# Nanobody design against a putative carbohydrate-binding protein from Actinomadura

Target, possibly one domain of this CBM5- and CBM33-containing protein: MTAGQSFAISWQFTAAHATTSFRYFLTKDGWDATRPLTRDALELTPFLQQNYNGRPPSGQTTHTGTLPQRHGRHLMLAVWDIADTGNAFYQCSDLDFG

Starting nanobody (VHH): QVQLVESGGGLVQAGDSLRLACAASGIDELLLAMGWFRQAPGKEREYIARINFLSGSTYYADSVKGRYTISRDNAKNTAYLQMNSLKPEDTANYYCAAVTLSSGSAGGDDFAYWGQGTQVTVSS

Here is the predicted structure of the unmutated complex.
């Protein structure tokens, strides 16, 4: 049981871009971990969102938050949305909620 | 395998509107973004619009900003390009493109899947 568990995610940038937001998503309980991640497997309400409103982040940036309740192995998808190009960068992490 | 099929092209007169659609089939993973490019004869391919499928965030090239609107239907894995106030200069073959989580690399210019194109011709 990891509900309410604190976590921290760090980004190391070689170039900071004008940024809309960083959003963090987690797979749903019961997702099929043996298959590629699908839209249906992902809880589409982010559990953490950090808005930058066009500002660039610092060269090293850390976001903190609280993990929702999950069981077993999950994927976390971190999305860095760039304001002025429509591009995004993605970080996918394996988590074990025990 | 992922396939992209564009539709909605045609011959119109200056000032008219067209709506293009790009339907992706064979998607069995997270679709991240779709975009539109165009290429006129003798010209380099131009990146004109992009939509993020998680956020709905959009991008437009200056050449089309204010006249074109990109949108999405998440359930159908489909992107639409509404093109208003068309000019003869907009005449081109329009291609859609897509990127999925497993095919993604650096950002928006690294589309992995491409359609065959649909011709748009705008007469004066």
């Amino acid at each position: 049981m990891t509900a309410g568990q604190s976590f921290a995610i760090s980004w190391q940038f070689t170039a900071a871009h004008a940024t809309t937001s960083f959003r963090y998503f987690l797979t749903k309980d019961g997702w099929d971990a043996t298959r590629p991640l699908t839209r249906d497997a992902l809880e589409l309400t982010p559990f953490l969102q950090q808005n930058y409103n066009g500002r660039p982040p610092s060269g090293q940036t850390t976001h903190t938050g609280t993990l929702p309740q999950r069981h077993g192995r999950h994927l976390m998808l971190a999305v860095w949305d760039i304001a002025d190009t429509g591009n995004a960068f993605y970080q996918c992490s394996d988590l074990d909620f025990g | 395998q992922v396939q992209l099929v564009e539709s909605g092209g045609g011959l119109v007169q200056a000032g008219d509107s067209l709506r293009l659609a790009c339907a992706a089939s064979g998607i069995d993973e997270l679709l991240l973004a779709m975009g539109w490019f165009r290429q006129a004869p003798g010209k380099e391919r131009e990146y004109i619009a992009r939509i993020n499928f998680l956020s709905g965030s959009t991008y437009y090239a200056d050449s089309v900003k204010g006249r074109y609107t990109i949108s999405r239907d998440n359930a159908k894995n489909t992107a639409y390009l509404q093109m208003n106030s068309l000019k003869p200069e907009d005449t081109a073959n329009y291609y859609c493109a897509a990127v999925t989580l497993s095919s993604g690399s650096a950002g928006g210019d690294d589309f992995a899947y491409w359609g065959q194109g649909t011709q748009v011709t705008v007469s004066s």

The site spans a target loop and helix at Leu37–Arg39 and a loop and strand at Thr85–Tyr90. The nanobody's CDR1 residue Leu30 lies against the first patch, sharing a backbone hydrogen bond with target Leu37, while binder Phe53 and Asn74 hydrogen-bond to target Arg39. At the second, binder Arg50 and Tyr59 touch target Gly86, binder Leu32 rests on target Tyr90, and the backbone of CDR3's Gly108 bonds to target Asn87.

All structures and binding outcomes here come from computation, not experiment. Numbering runs sequentially along each chain rather than by an antibody scheme. Substitutions are always in the binder, and each mutant is built on and compared with the reference, the best design so far.

## The CDR loops and the Gly86–Tyr90 strand

E29D/N52R/V99I ranks about level with the starting design, which remains the reference. Binder Arg52 reaches further than asparagine, bonding to the target's Gly86 backbone and packing on Asn87 and Ala88. Meanwhile, binder Tyr59 loses its packing, and Leu30 no longer packs on target Leu37, so the changes may cancel. Binder position 29 stays peripheral, and 99 makes no lasting contact.

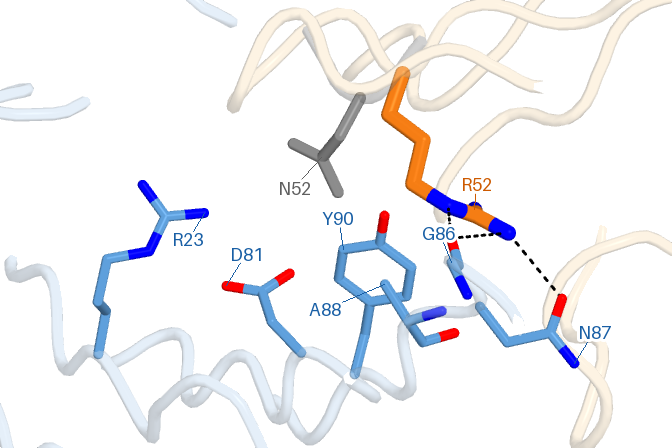
N52R near target Gly86, Asn87 and Ala88, with the old side chain gray, the new one orange and target residues blue. Dashes in these pictures mark polar contacts in a single prediction; the description keeps to bonds found in a majority of the models.

E29D/G108S is a better predicted binder and becomes the reference. Binder Ser108 packs on target Phe89, replacing glycine's bond to Asn87. Its neighbours Gly107 and Asp109 gain backbone-to-backbone hydrogen bonds with target Tyr90 and Ala88, and binder Leu101 reaches target Leu77. Serine is less flexible than glycine and may settle CDR3 along the strand. Asp29 still only grazes the target, making Ser108 the likelier contributor, though neither is tested alone.

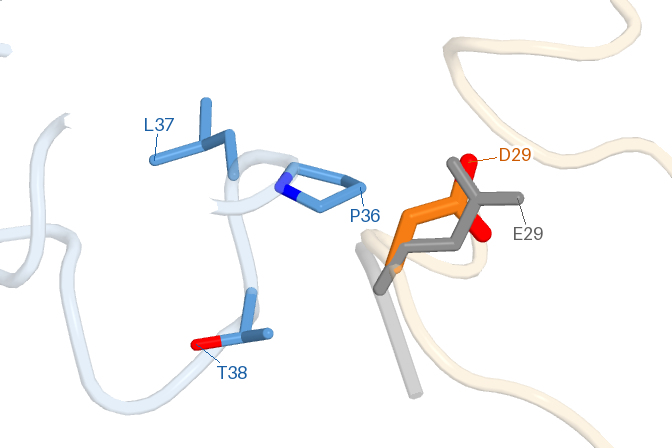
E29D beside target Pro36, Leu37 and Thr38.

F53W/S108G is expected to reduce affinity. Binder Trp53 keeps the backbone bond to target Arg39, but Gly108 hardly reaches target Phe89. Binder Gly107 and Asn52 lose their bonds to target Tyr90, and Leu101 leaves target Leu77. This fits a steadying role for serine, although the bulkier tryptophan may also contribute.

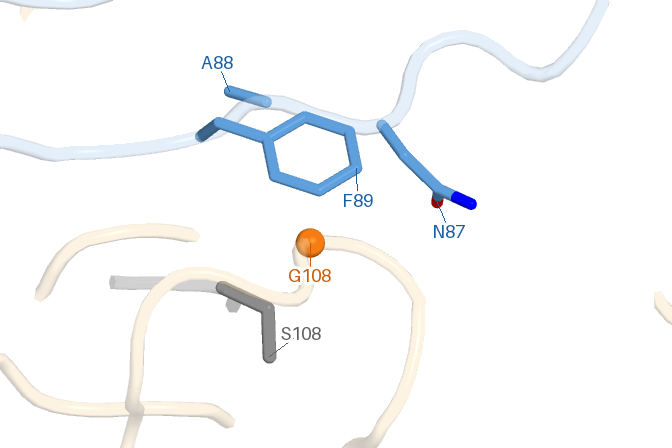
S108G beside target Asn87, Ala88 and Phe89.

## CDR1 between Leu37 and Tyr90

L30V/L32P brings a large predicted loss. No reliable pose emerges, so there are no new contacts to compare. In the reference, binder Leu30 packs on target Leu37 and Arg39, and Leu32 on target Tyr90. Valine has less reach and proline constrains the backbone; either could unsettle CDR1.

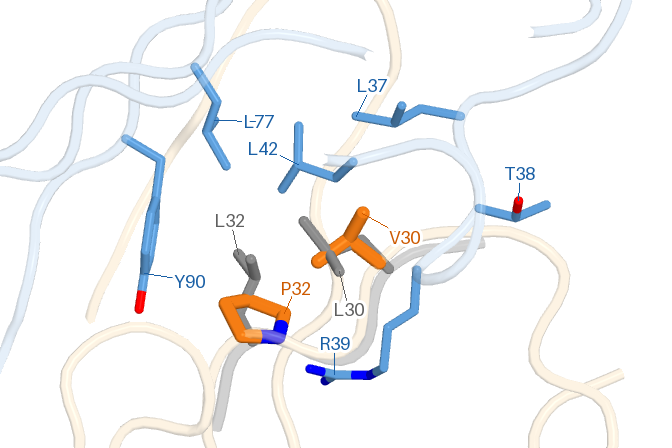
L30V and L32P, with target Leu37, Arg39 and Tyr90.

## CDR2 and the Asp81–Gly86 region

G56D/S57R/Y59H is predicted to boost binding greatly, and all three substitutions enter the reference. Where binder Ser57 had no steady contact, Arg57 packs on target Asp81, forms a salt bridge with it and hydrogen-bonds to the Ile82 backbone. A long, positive side chain suits this acidic spot and plausibly explains much of the gain, though it is not isolated.

Binder His59 packs on target Thr85 and Gly86 as tyrosine did, and Asp56 stays clear of the target. The backbone of binder Leu54 gains a bond to target Arg23, while binder Tyr47 and Arg50 give up bonds to the target's Thr85 and Gly86 backbone.

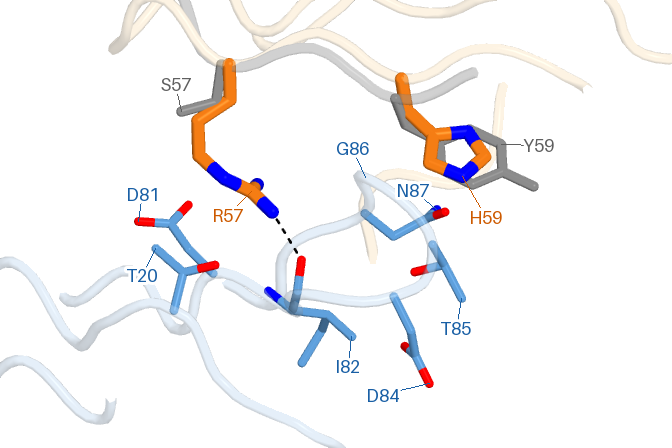
Y59H and S57R near target Asp81, Ile82, Thr85 and Gly86.

## Around Asn87 and Tyr90

R50L/D109Y ranks lower than the updated reference. Binder Arg50 and Asp109 both hydrogen-bonded to target Asn87, and neither replacement does. Leu50 only packs on target Gly86, while Tyr109 bonds to target Tyr90 but loses aspartate's bonds to Ala88. Binder Gly107, Ser108 and Asp110 also shed contacts, suggesting that the original polar network holds CDR3 in place.

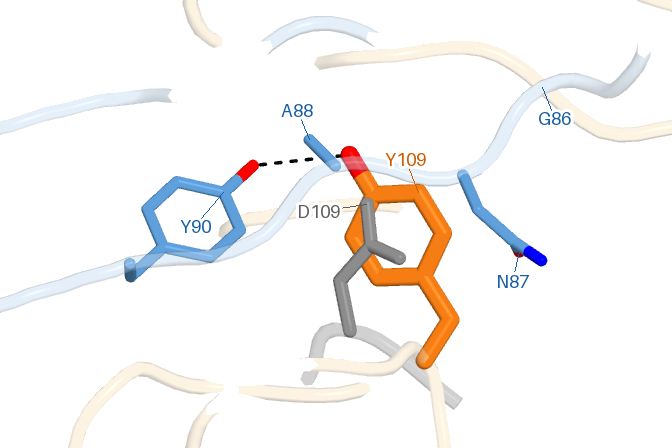
D109Y beside target Asn87, Ala88 and Tyr90.

L32V/G107P is a poorer predicted binder. Binder Val32 still packs on target Tyr90, but Pro107 trades glycine's backbone bond with that residue for packing on Phe89. Proline has no amide hydrogen to donate and restricts the backbone, which may spoil the pairing. Binder Asn52 also loses its bond to target Tyr90.

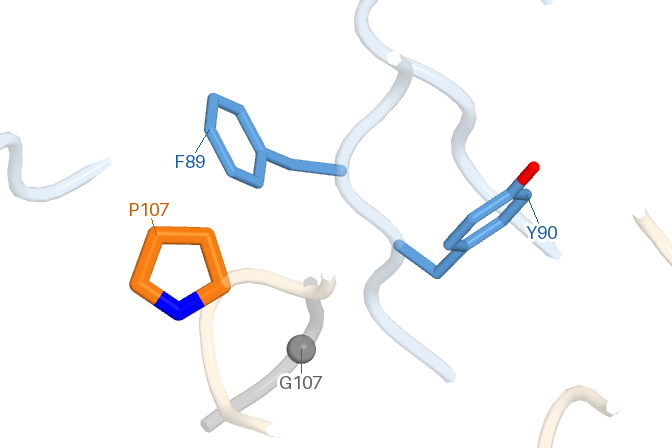
G107P beside target Phe89 and Tyr90.

## CDR2 and CDR3 together

With R57S/H59Y/S108G, predicted affinity falls sharply. Binder Ser57 cannot reach target Asp81, Gly108 loses its packing on target Phe89, and Asp109 loses its bonds to target Ala88. Binder Tyr59 adds packing on target Asp84, and the Tyr47 and Arg50 bonds to the target backbone return, evidently without compensating. The binder's Asp29 and Asp56 remain, so they alone do not sustain the earlier predicted gains.

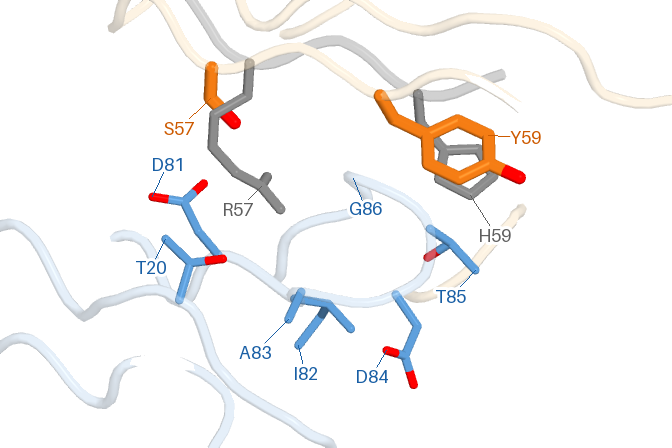
H59Y and R57S near target Asp81, Asp84, Thr85 and Gly86.

D29L/R50Y/A106Y ranks far lower. Packing increases: binder Leu29 meets target Pro36, Tyr106 meets target Gln91, and Phe53 meets target Phe25, Leu77 and Val79. Binder Tyr50 bonds to target Tyr90, but arginine's bond to Asn87 goes, as do hydrogen bonds from binder Asn52, Leu54 and Asp109. The added hydrophobic contact appears a poor exchange for these polar links.

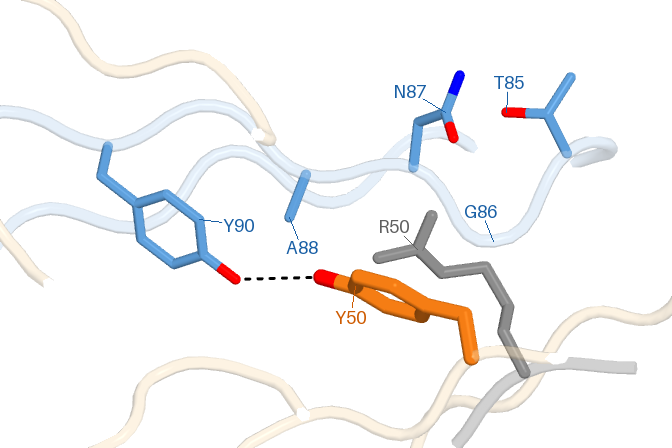
R50Y near target Gly86, Asn87 and Tyr90.

## The Leu37 loop and the strand edge

L30I/L54V/G107L is expected to reduce affinity substantially. Binder Ile30 packs on target Leu37–Arg39 but lacks leucine's backbone bond to Leu37. Binder Val54 exchanges a backbone bond with target Arg23 for packing on Phe25. In CDR3, Leu107 loses the pairing with target Tyr90, and Asp109 its pairing with Ala88. Backbone bonds thus disappear in all three loops, leaving no single culprit.

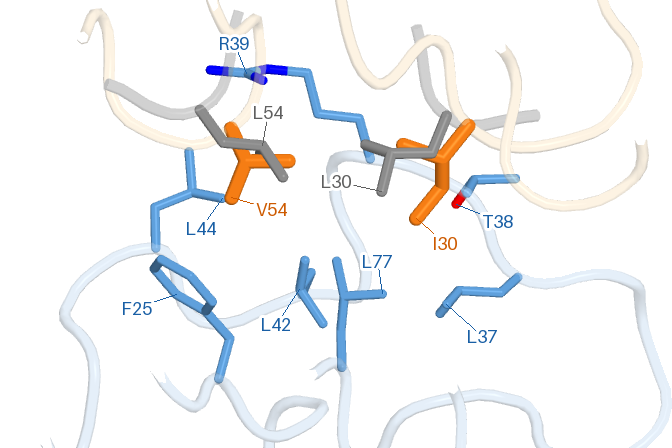
L54V and L30I near target Phe25, Leu37, Thr38 and Arg39.

A large predicted loss follows G107D/D109H. Binder Asp107 merely brushes target Phe89, without glycine's bond to Tyr90. Binder His109 packs on Phe89 in place of aspartate's bonds to target Asn87 and Ala88, and Ser108 and Asp110 lose contacts too. Moving the carboxylate two positions along the loop apparently cannot preserve the network.

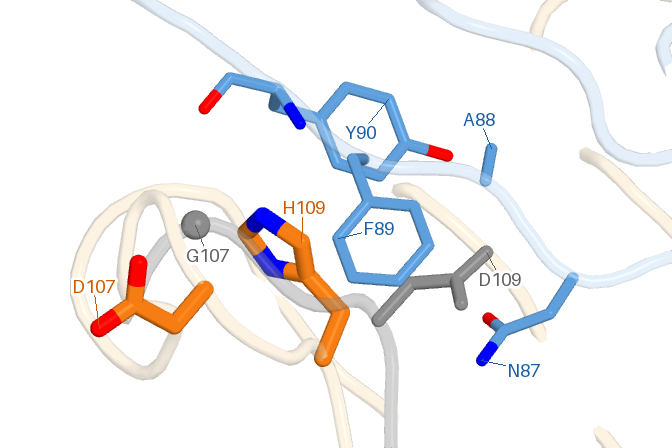
D109H and G107D along target Asn87, Ala88, Phe89 and Tyr90.

## Around Arg39 and Arg23

L30S/F53L is a much poorer predicted binder, with no dependable pose. In the reference, both binder residues engage target Arg39, Leu30 by packing and Phe53 through its backbone. Serine removes most of the hydrophobic side chain and leucine removes the ring, perhaps weakening the support for those contacts.

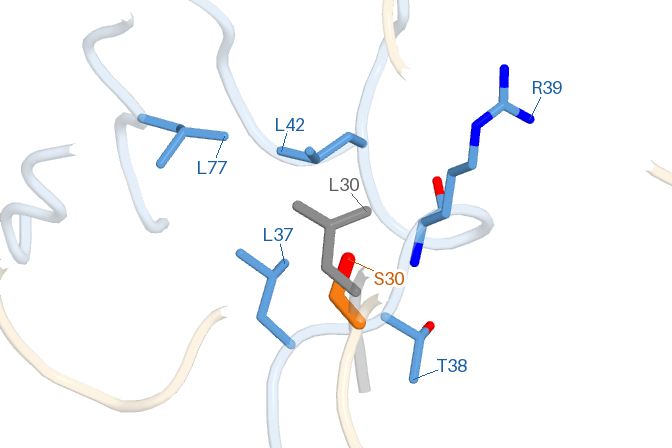
L30S near target Leu37, Thr38 and Arg39.

D28L/S55N is predicted to diminish binding markedly. Binder Leu28, like the aspartate, only skims target Pro36 and Thr38. Binder Asn55 packs on target Arg23, which serine scarcely reached, but Leu54 loses its bond to that arginine. Binder Arg57 and Asn74 also stop packing on target Asp81 and Arg39, respectively. CDR2 may have shifted, though these changes do not clearly explain so large a drop.

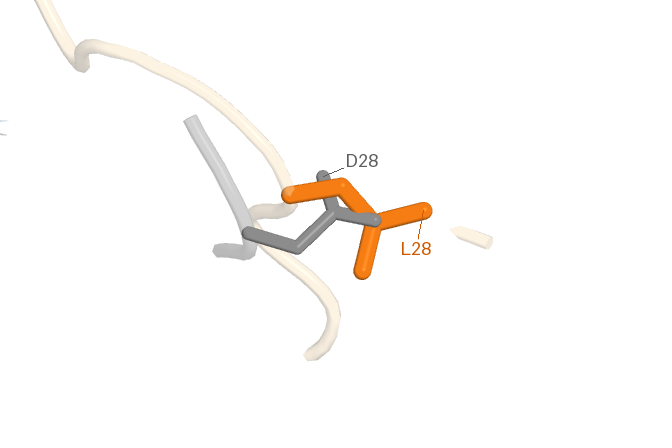
D28L, with no target residue close enough to be drawn.

## Tyr90 and its neighbours

L32I/S55N/G107D ranks far below the reference. Its pose is too uncertain to interpret. Binder Leu32 and Gly107 both contacted target Tyr90, so this mutant alters two of that residue's partners, along with the binder position beside target Arg23. Their separate effects are unknown.

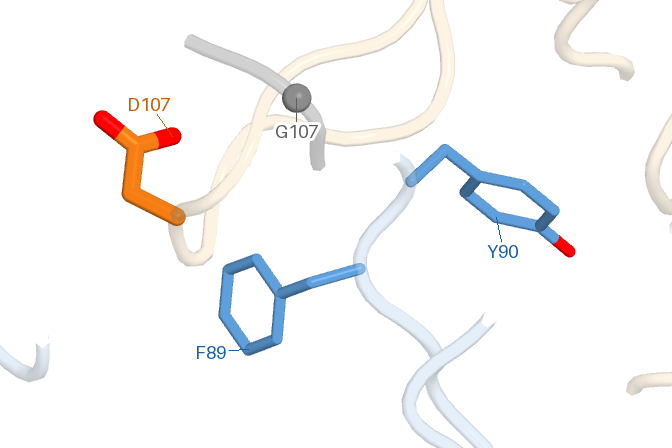
G107D near target Phe89 and Tyr90, with the mutant laid onto the earlier design's pose.

R57Y/G107E/D109L gives a steep predicted loss. Binder Tyr57 bonds to target Thr20 and still packs on Asp81, but a neutral ring cannot form the salt bridge. Binder Glu107 and Leu109 make only glancing contact with the strand, losing the bonds to target Asn87, Ala88 and Tyr90. New contacts elsewhere in CDR2, including binder Ser55 with target Arg23, seem insufficient to offset this.

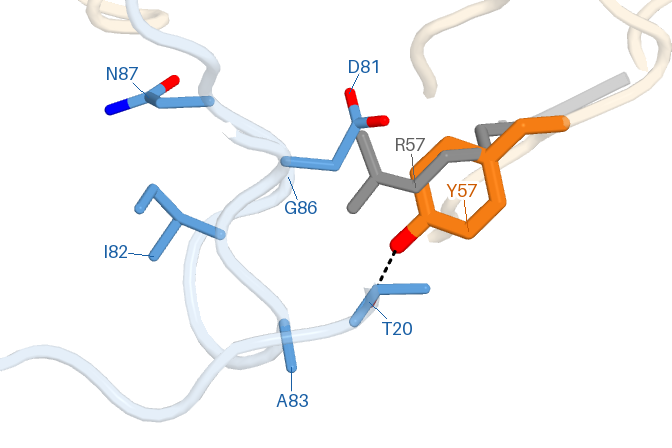
R57Y near target Thr20, Asp81 and Ile82.

L32Q/G107L is expected to reduce affinity greatly. Binder Gln32 still packs on target Tyr90, while Leu107 packs on Phe89 instead of pairing with the Tyr90 backbone. Binder Ser108 loses its packing on target Phe89, and Asp109 its bonds to Ala88. A side chain at 107 may push CDR3 out of register, although the polar glutamine could also matter.

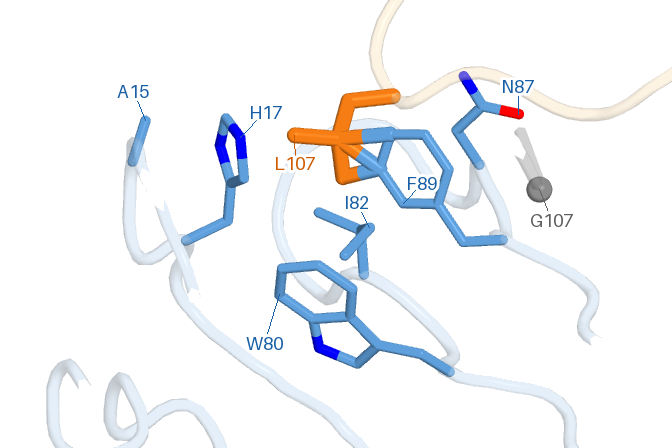
G107L near target Trp80, Asn87 and Phe89, with the old binder laid onto the new pose.

## What this target wants

The best design overall is E29D/G56D/S57R/Y59H/G108S, which ranks far higher than the start and has a confidently predicted interface.

Final sequence: QVQLVESGGGLVQAGDSLRLACAASGIDDLLLAMGWFRQAPGKEREYIARINFLSDRTHYADSVKGRYTISRDNAKNTAYLQMNSLKPEDTANYYCAAVTLSSGSAGSDDFAYWGQGTQVTVSS

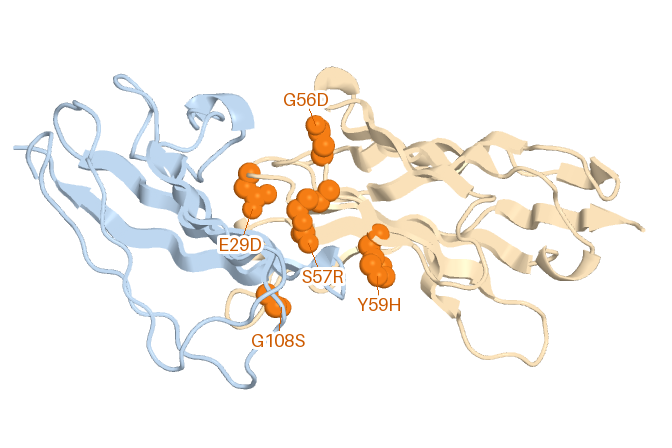
The final complex, with the target pale blue, the binder pale orange and side chains that differ from the start as orange spheres.

The predictions favor a CDR3 that pairs with the target's Asn87–Tyr90 strand: glycine at 107 for the backbone bond to Tyr90, serine at 108 against Phe89, and aspartate at 109 for Asn87 and Ala88. Binder Arg50 and Asp110 add hydrogen bonds to target Asn87, and Asn52 adds one to target Tyr90.

In CDR2, they favor a long, positive side chain at 57, with arginine bridging to target Asp81, alongside His59 against target Thr85 and Gly86. They also favor keeping binder Leu30 and Phe53 at target Leu37–Arg39, and Leu32 on target Tyr90.

Avoid adding a side chain at binder position 107, removing the charge at 50, 57 or 109, or trading backbone hydrogen bonds for extra packing. Every mutant that does so ranks lower, though each carries several substitutions, so these preferences for individual positions remain inferences.